Scientist: This site on a host attachment protein from Alphaproteobacteria mixes nonpolar patches with charged side chains. How does a 69-residue minibinder cover the patches without stranding a charge away from water?

The target is MSETIPHNALIVVADGAKAVLLRNTGRNGEIALREESHLSPRNLAEEGPSGSRPEDQTPRQTDEATFAKQLAQHLFTMHERQAFEALVLAADPQTLGQMRSVMHKTVEASIIRTLPKDLTNHSTQELEKVLAK

The starting binder is QEFLSEEEIEEIVEFMIEELAEDNGISDKEELLRYIEEYIRAFAGDNEEELRRLFEIAYEYIEERFENQ

Predicted starting complex, target first:
């Protein structure tokens, strides 16, 4: 039986090329999602506010490495900033496996549900139905 | 607090098998086994021990699924 998704949980829906980050605004077991951001390899190469990425320490590995590893690092950065306490992660099997190989333990400890499916083409309402089950 | 506990890994493998069968209209056991191999390799990468474990889980699930003859 799946754990109830708490208020302010971060919902990450990804595949090998993109991710949608949503926030659960619902309370008392209700799920009501609001999109927060859309991520791509380009976004993650420019991570942070404008002008806050002064060197290219990340980009060369992203040319050969998968988007999944960039996303795992991004989630770690968010967690270090206390941007979420609970995380739901949905991604196709390949992306999920790649994220798993590099995921930081603090982010791992925050994951309350994992779905091995590419849901990036689902509307917010469709995602609410999937997570409500 | 293990990311992808043993139970969660079993659920993921089962989910992949059912999605493959549905998405591809596969009703043959051997065909389904061939399809799942690619996905397990995508999930496990180069980890040989994980590959063996995941194939074992998949094999047992698929065998049970087709036990009725």
């Amino acid at each position: 039986m799946s754990e109830t998704i708490p208020h302010n949980a971060l919902i990450v829906v990804a595949d090998g090329a993109k991710a949608v980050l949503l926030r659960n605004t619902g309370r008392n077991g209700e799920i009501a999602l609001r999109e927060e951001s859309h991520l791509s390899p380009r976004n993650l190469a420019e991570e942070g506010p404008s002008g806050s990425r002064p060197e290219d320490q990340t980009p060369r590995q992203t040319d050969e490495a998968t988007f999944a590893k960039q996303l795992a690092q991004h989630l770690f950065t968010m967690h270090e900033r206390q941007a979420f306490e609970a995380l739901v992660l949905a991604a196709d099997p390949q992306t999920l496996g790649q994220m798993r190989s590099v995921m930081h333990k603090t982010v791992e400890a925050s994951i309350i549900r994992t779905l091995p499916k590419d849901l990036t083409n689902h509307s917010t309402q469709e995602l609410e139905k999937v997570l409500a089950k | 607090q293990e990311f992808l506990s043993e139970e969660e890994i079993e659920e993921i493998v089962e989910f992949m098998i059912e999605e493959l069968a549905e998405d591809n209209g596969i009703s043959d056991k051997e065909e389904l086994l061939r399809y799942i191999e690619e996905y397990i390799r995508a999930f496990a990468g180069d980890n040989e021990e994980e590959l063996r474990r995941l194939f074992e889980i998949a094999y047992e699930y698929i065998e049970e699924r087709f036990e009725n003859q």

Colleague: We can compare mutations against the running best. Every structure and binding effect here is computed, not measured.

Scientist: Is combining L4Y, F15D and I17L in the binder neutral for binding?

Colleague: No, it's predicted to be detrimental. Binder Leu4 rested against target Arg100 and Thr114, Phe15 against target Pro116 and Lys117, and Ile17 had no stable contact. The variant has no reliable pose, and blame can't be divided.

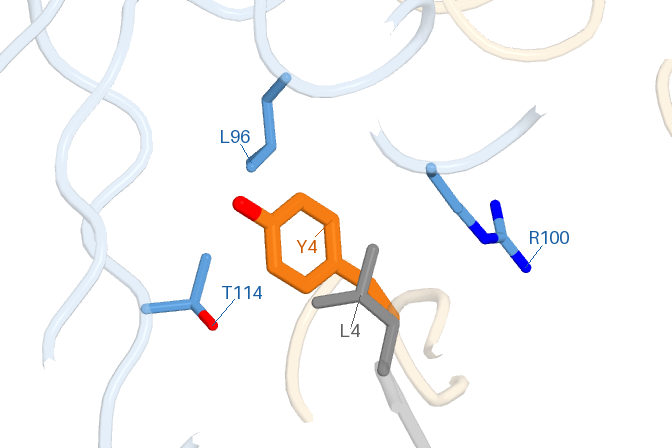
L4Y overlaid on the earlier pose near target Leu96, Arg100 and Thr114, with the old side chain gray, the new orange and the target blue. Here and below, any dashes link polar atoms that lie close in one sampled model; the description keeps to bonds found in a majority of the models.

Scientist: If Y39D were the only difference, would binding remain the same?

Colleague: No, predicted binding rises greatly, making this the running best. Position 39, in the second helix, still touches target Pro93, but the binder shifts. Its Ile12 gains target Thr114, Phe15 gains Leu115 and Met16 gains Pro116, while Phe3 and Phe43 give up some contacts. Perhaps the smaller side chain lets the first helix settle against the target.

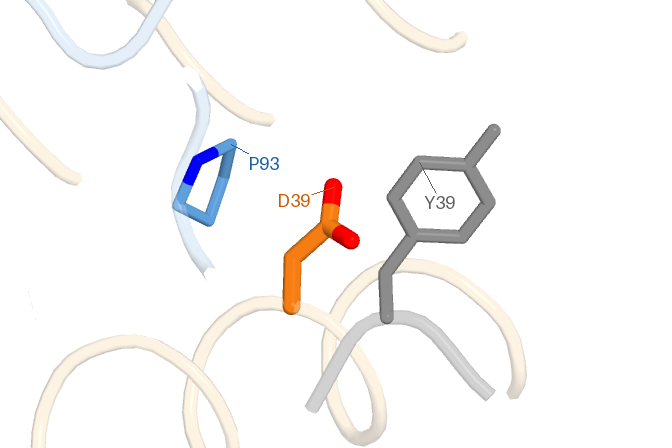
Y39D beside target Pro93.

Scientist: Is the A42L variant a stronger binder?

Colleague: No, it's predicted to bind about as well, so Ala42 stays. Leucine meets the same target residues, Pro93 and Gln94, and its extra carbons apparently add little.

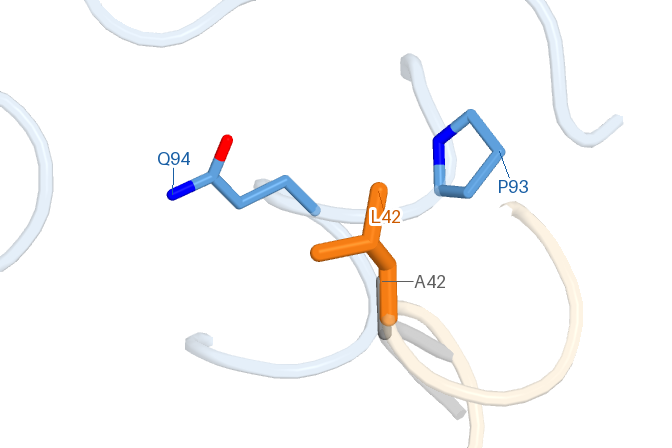
A42L beside target Pro93 and Gln94.

Scientist: What are E19R, A42V and F43K together likely to do?

Colleague: Likely diminish binding greatly, and no dependable pose emerges. Binder Glu19 formed a salt bridge with target Lys117, which arginine would repel. Lysine at 43 puts charge where a ring lay against target Leu96 and Arg100, and valine adds branching near Pro93. Any could contribute.

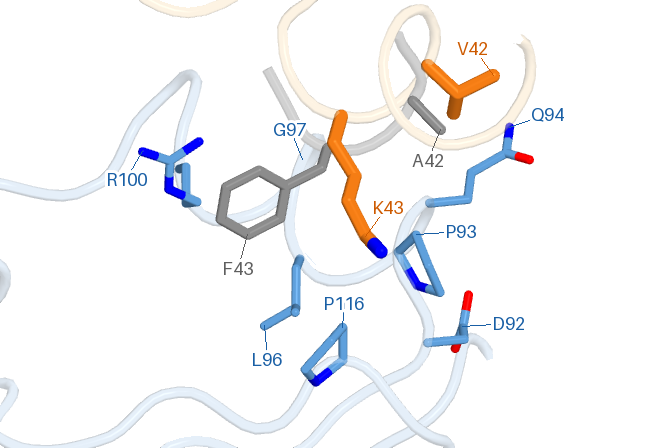
F43K and A42V overlaid on the earlier pose near target Pro93, Gln94, Leu96 and Arg100.

Scientist: Say whether E19V with A42S hurts or helps.

Colleague: It hurts badly in the prediction, leaving the pose uncertain. Valine can't pair with target Lys117, and serine brings a hydroxyl to the contact with target Pro93. Neither effect is isolated.

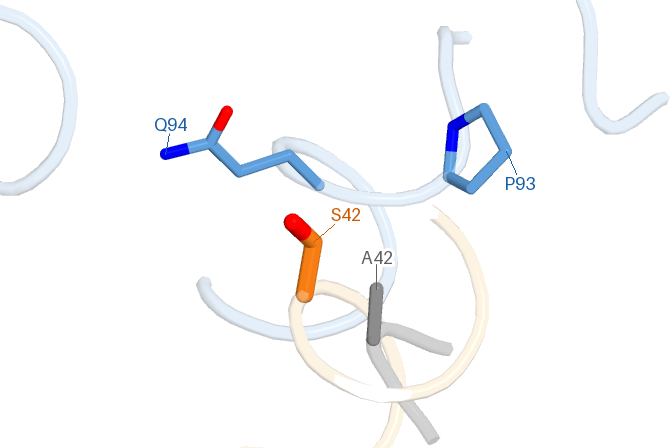
A42S beside target Pro93 and Gln94.

Scientist: Is the trial of F3K, A42Y and E50Q neutral?

Colleague: No, it's predicted to be very detrimental, with no trustworthy pose. Binder Phe3 leaned on target Glu108, and Glu50, in the third helix, paired with target Arg100. Losing that charge pair could matter, as could squeezing tyrosine against target Pro93 and Gln94.

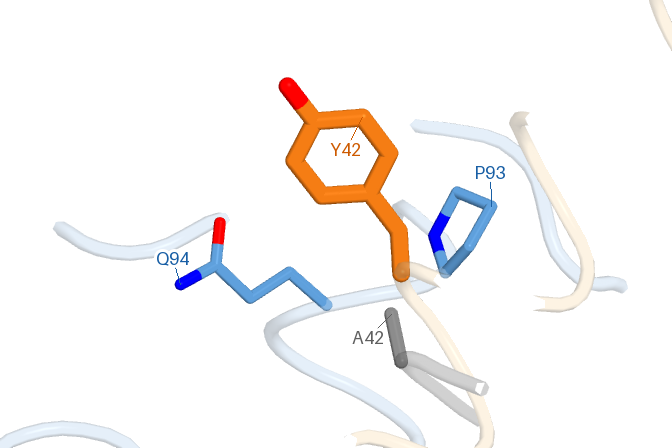
A42Y beside target Pro93 and Gln94.

Scientist: With only I12T and A44D changed, would binding hold?

Colleague: No, it's expected to fall sharply, and the model can't place the binder confidently. Its Ile12 covered target Thr114 and Pro116, while Ala44 only grazed Arg100. Threonine offers less nonpolar surface, and aspartate might disturb the binder's own packing.

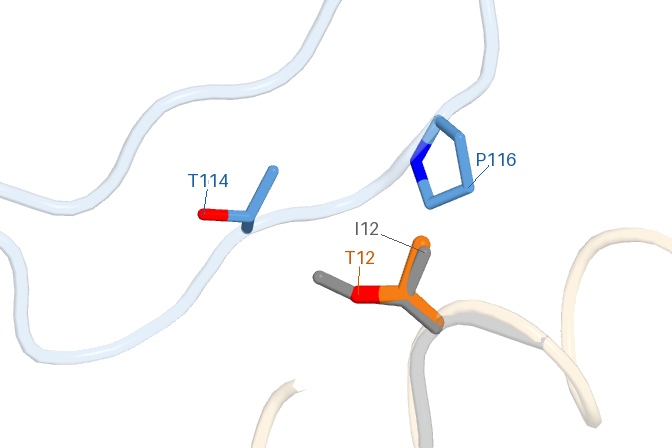
I12T overlaid on the earlier pose near target Thr114 and Pro116.

Scientist: Does F15M with E50Q make a stronger binder?

Colleague: No, a much weaker one, as modelled. Methionine keeps target Leu115 and Pro116 but misses Lys117, which the ring reached. Gln50 merely brushes target Arg100, losing the salt bridge, and binder Phe43 loses its backbone hydrogen bond to that arginine. Both mutations are suspects.

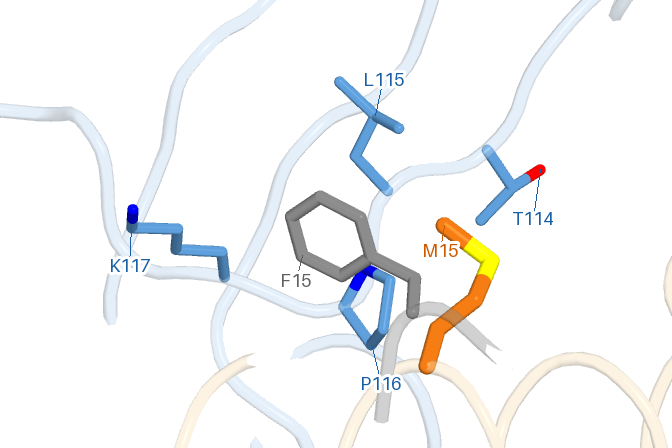
F15M beside target Leu115, Pro116 and Lys117.

Scientist: What's F15D alone likely to do?

Colleague: Likely weaken binding severely, and no convincing pose remains. The ring spanned target Leu115, Pro116 and Lys117. Aspartate is short and costly to strip of water, so it presumably can't replace that cover, even near a lysine.

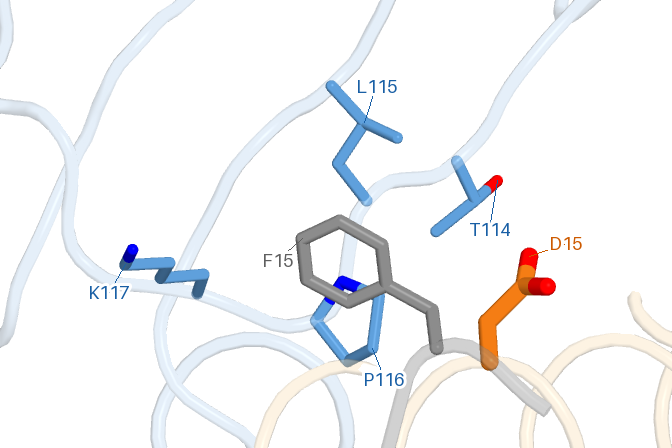
F15D beside target Leu115, Pro116 and Lys117.

Scientist: Do E8K, A42S and F43A together hurt or help?

Colleague: They hurt predicted binding greatly, leaving the pose unresolved. Binder Glu8 hardly reached target Ile111. Removing the Phe43 ring from target Leu96 and Arg100 seems a likelier cause, though serine near Pro93 may share the blame.

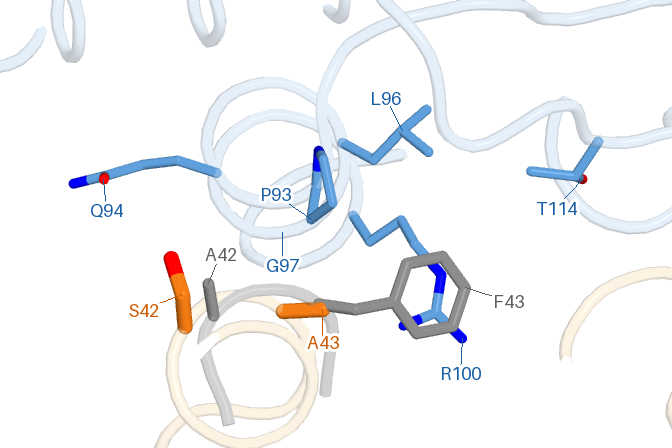
F43A and A42S overlaid on the earlier pose near target Pro93, Gln94, Leu96 and Arg100.

Scientist: Is Q1S with E2R a neutral change?

Colleague: No, it's predicted to be beneficial, and both join the running best. Neither position, in the binder's opening loop, had a lasting contact. Now Ser1 grazes target Arg100 and Glu108, while Arg2 lies against Glu108 and hydrogen bonds to it through the backbone, as binder Phe3 lets go. Positive charge plausibly suits that acidic neighbour, but the mutations aren't separated.

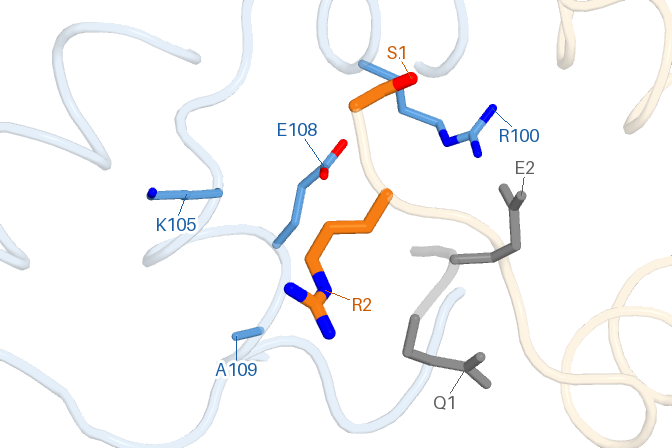
E2R and Q1S near target Arg100 and Glu108.

Scientist: If I12L, E19Q and A44S were the only differences, would binding stay level?

Colleague: No, it's computed to decrease. Leu12 keeps target Thr114 and adds Pro116, Gln19 trades the salt bridge to target Lys117 for a hydrogen bond, and Ser44 still skims Arg100. Elsewhere, binder Arg2 loses its backbone bond to target Glu108, and Ala42 leaves Pro93.

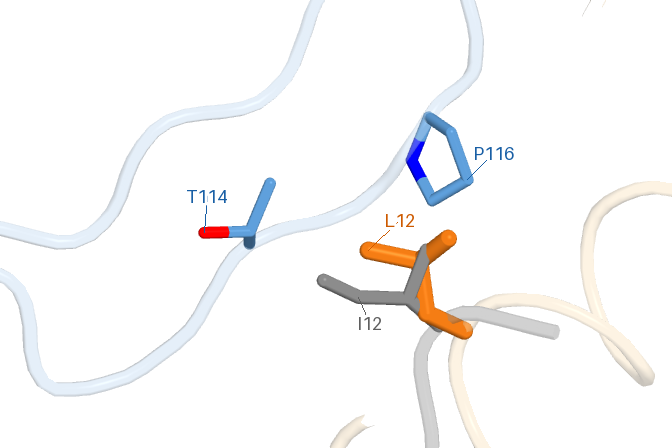
I12L beside target Thr114 and Pro116.

Scientist: Is the variant with I12L, F15D and E31A stronger?

Colleague: No, it's predicted to be far weaker. The pose shifts, Leu12 slides from target Thr114 to Pro116, and Asp15 keeps only Pro116. Position 31 stays out of contact. Binder Phe3 gains contacts, but F15D was damaging alone and could explain the drop.

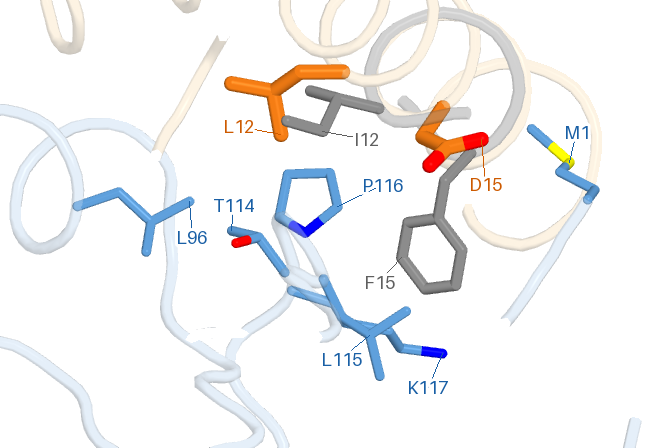
F15D and I12L near target Thr114, Leu115, Pro116 and Lys117.

Scientist: What would F3N, E38R and R65H likely do?

Colleague: Likely enhance binding, and this becomes the running best. None of these positions touches the target consistently, before or after, so the contacts don't explain the gain.

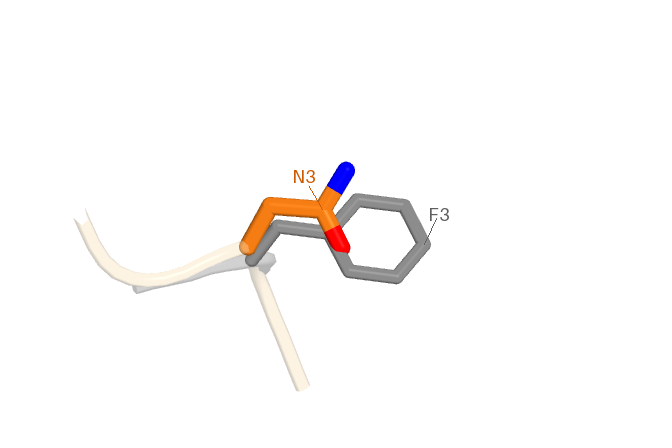
F3N, with no target residue close enough to draw.

Scientist: On this background, say whether F15D hurts or helps.

Colleague: It hurts greatly, by prediction. Aspartate retains target Pro116 but loses Leu115 and Lys117. Binder Asp23 also loses its salt bridge to Lys117, so the ring may help position neighbouring contacts.

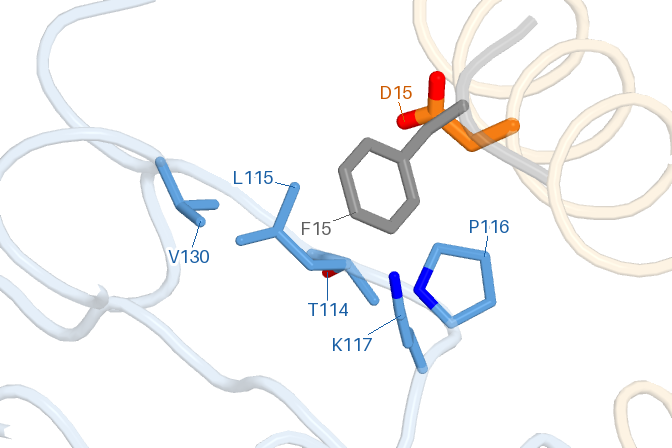
F15D near target Leu115, Pro116, Lys117 and Val130.

Scientist: Are R2Q, F15Y and D39Y neutral together?

Colleague: No, they're modelled as highly detrimental, without a credible pose. They replace the arginine that held target Glu108, add a hydroxyl to the ring over target Pro116 and restore bulk beside Pro93. Undoing Y39D might suffice, so this says little about tyrosine at 15.

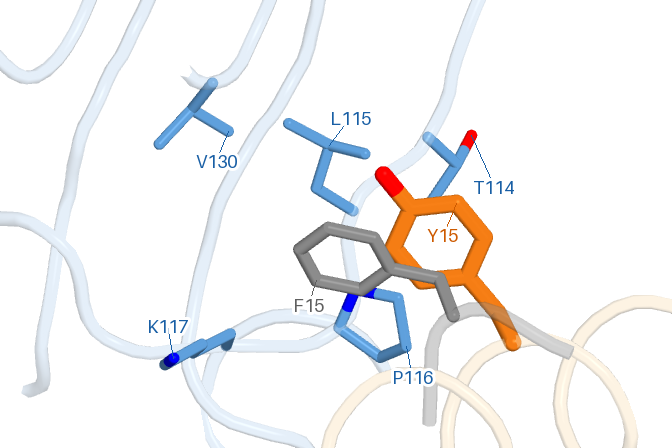
F15Y near target Leu115, Pro116 and Lys117.

Scientist: With just F15D and E19Q, would binding remain the same?

Colleague: No, predicted binding drops steeply. Asp15 again holds only target Pro116, and Gln19 touches target Lys117 without a salt bridge. The missing ring is probably reason enough.

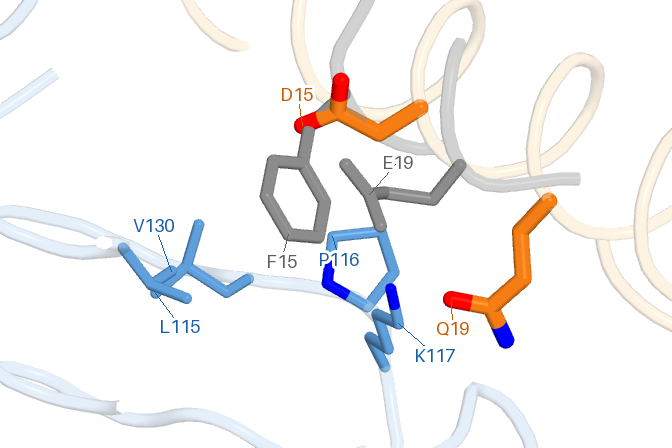
F15D and E19Q near target Leu115, Pro116 and Lys117.

Scientist: Does E19Q with A44S bind more strongly?

Colleague: No, it's expected to bind about as well, and isn't kept. Gln19 hydrogen bonds to target Lys117, apparently a fair substitute for the salt bridge, and Ser44 remains at the fringe of Arg100. That casts suspicion on I12L in the earlier trial with this pair, though the background differed.

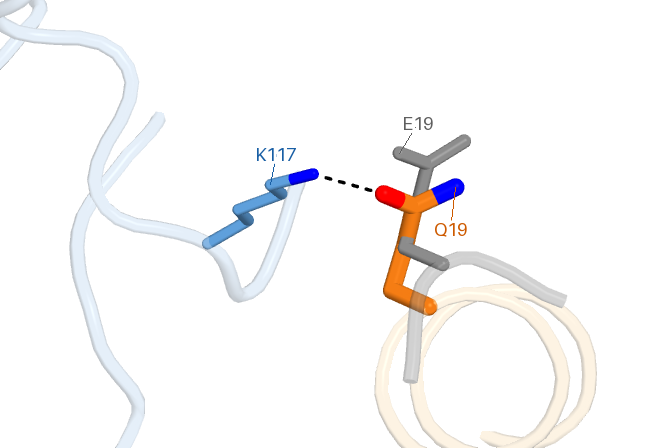
E19Q beside target Lys117.

Scientist: What are L4Y, E14A and E19Q likely to do?

Colleague: Likely diminish binding. Tyr4 presses on target Arg100, which leucine only grazed, position 14 has no steady partner, and Gln19 again hydrogen bonds to target Lys117. Since E19Q seemed tolerated, L4Y or E14A is more suspect, but the contacts don't show why.

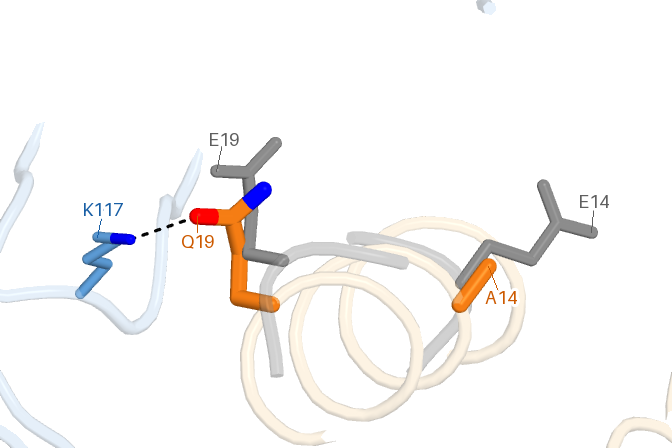
E19Q and E14A, with target Lys117.

Scientist: Which design is best overall?

Colleague: The one carrying Q1S, E2R, F3N, E38R, Y39D and R65H, predicted to bind far better than the start, with a confident interface.

Its sequence is SRNLSEEEIEEIVEFMIEELAEDNGISDKEELLRYIERDIRAFAGDNEEELRRLFEIAYEYIEEHFENQ

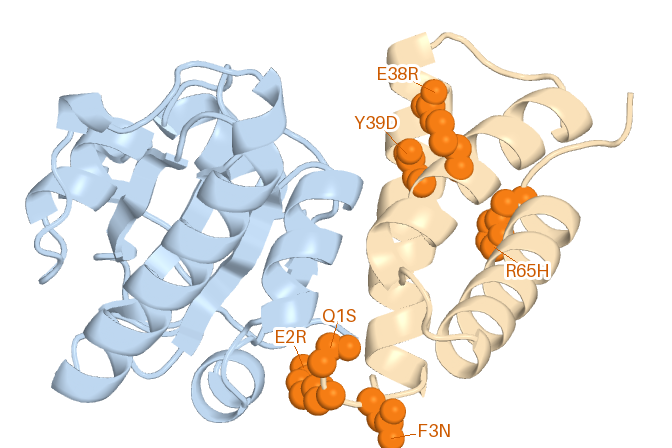
The final complex, with the target pale blue, the binder pale orange and changed side chains as orange spheres.

Scientist: So what does this target want from a binder?

Colleague: The predictions favor nonpolar cover with polar partners around it. The clearest evidence supports binder Phe15 over target Leu115, Pro116 and Lys117, and aspartate rather than tyrosine at 39 beside target Pro93. Alanine or leucine suits 42. Combined mutations suggest keeping Ile12 on target Thr114 and Pro116, and Phe43 on Leu96 and Arg100.

Around those, they favor binder Arg2 at target Glu108, Glu50 at target Arg100, and glutamate or glutamine at 19 for target Lys117, which binder Asp23 also engages. Binder Glu7 and Glu11 hydrogen bond to the backbone at the target's N-terminus. Above all, the predictions warn against aspartate at 15 and tyrosine at 39, and more tentatively against losing the ring at 43 or the hydrogen bonding ability at 19.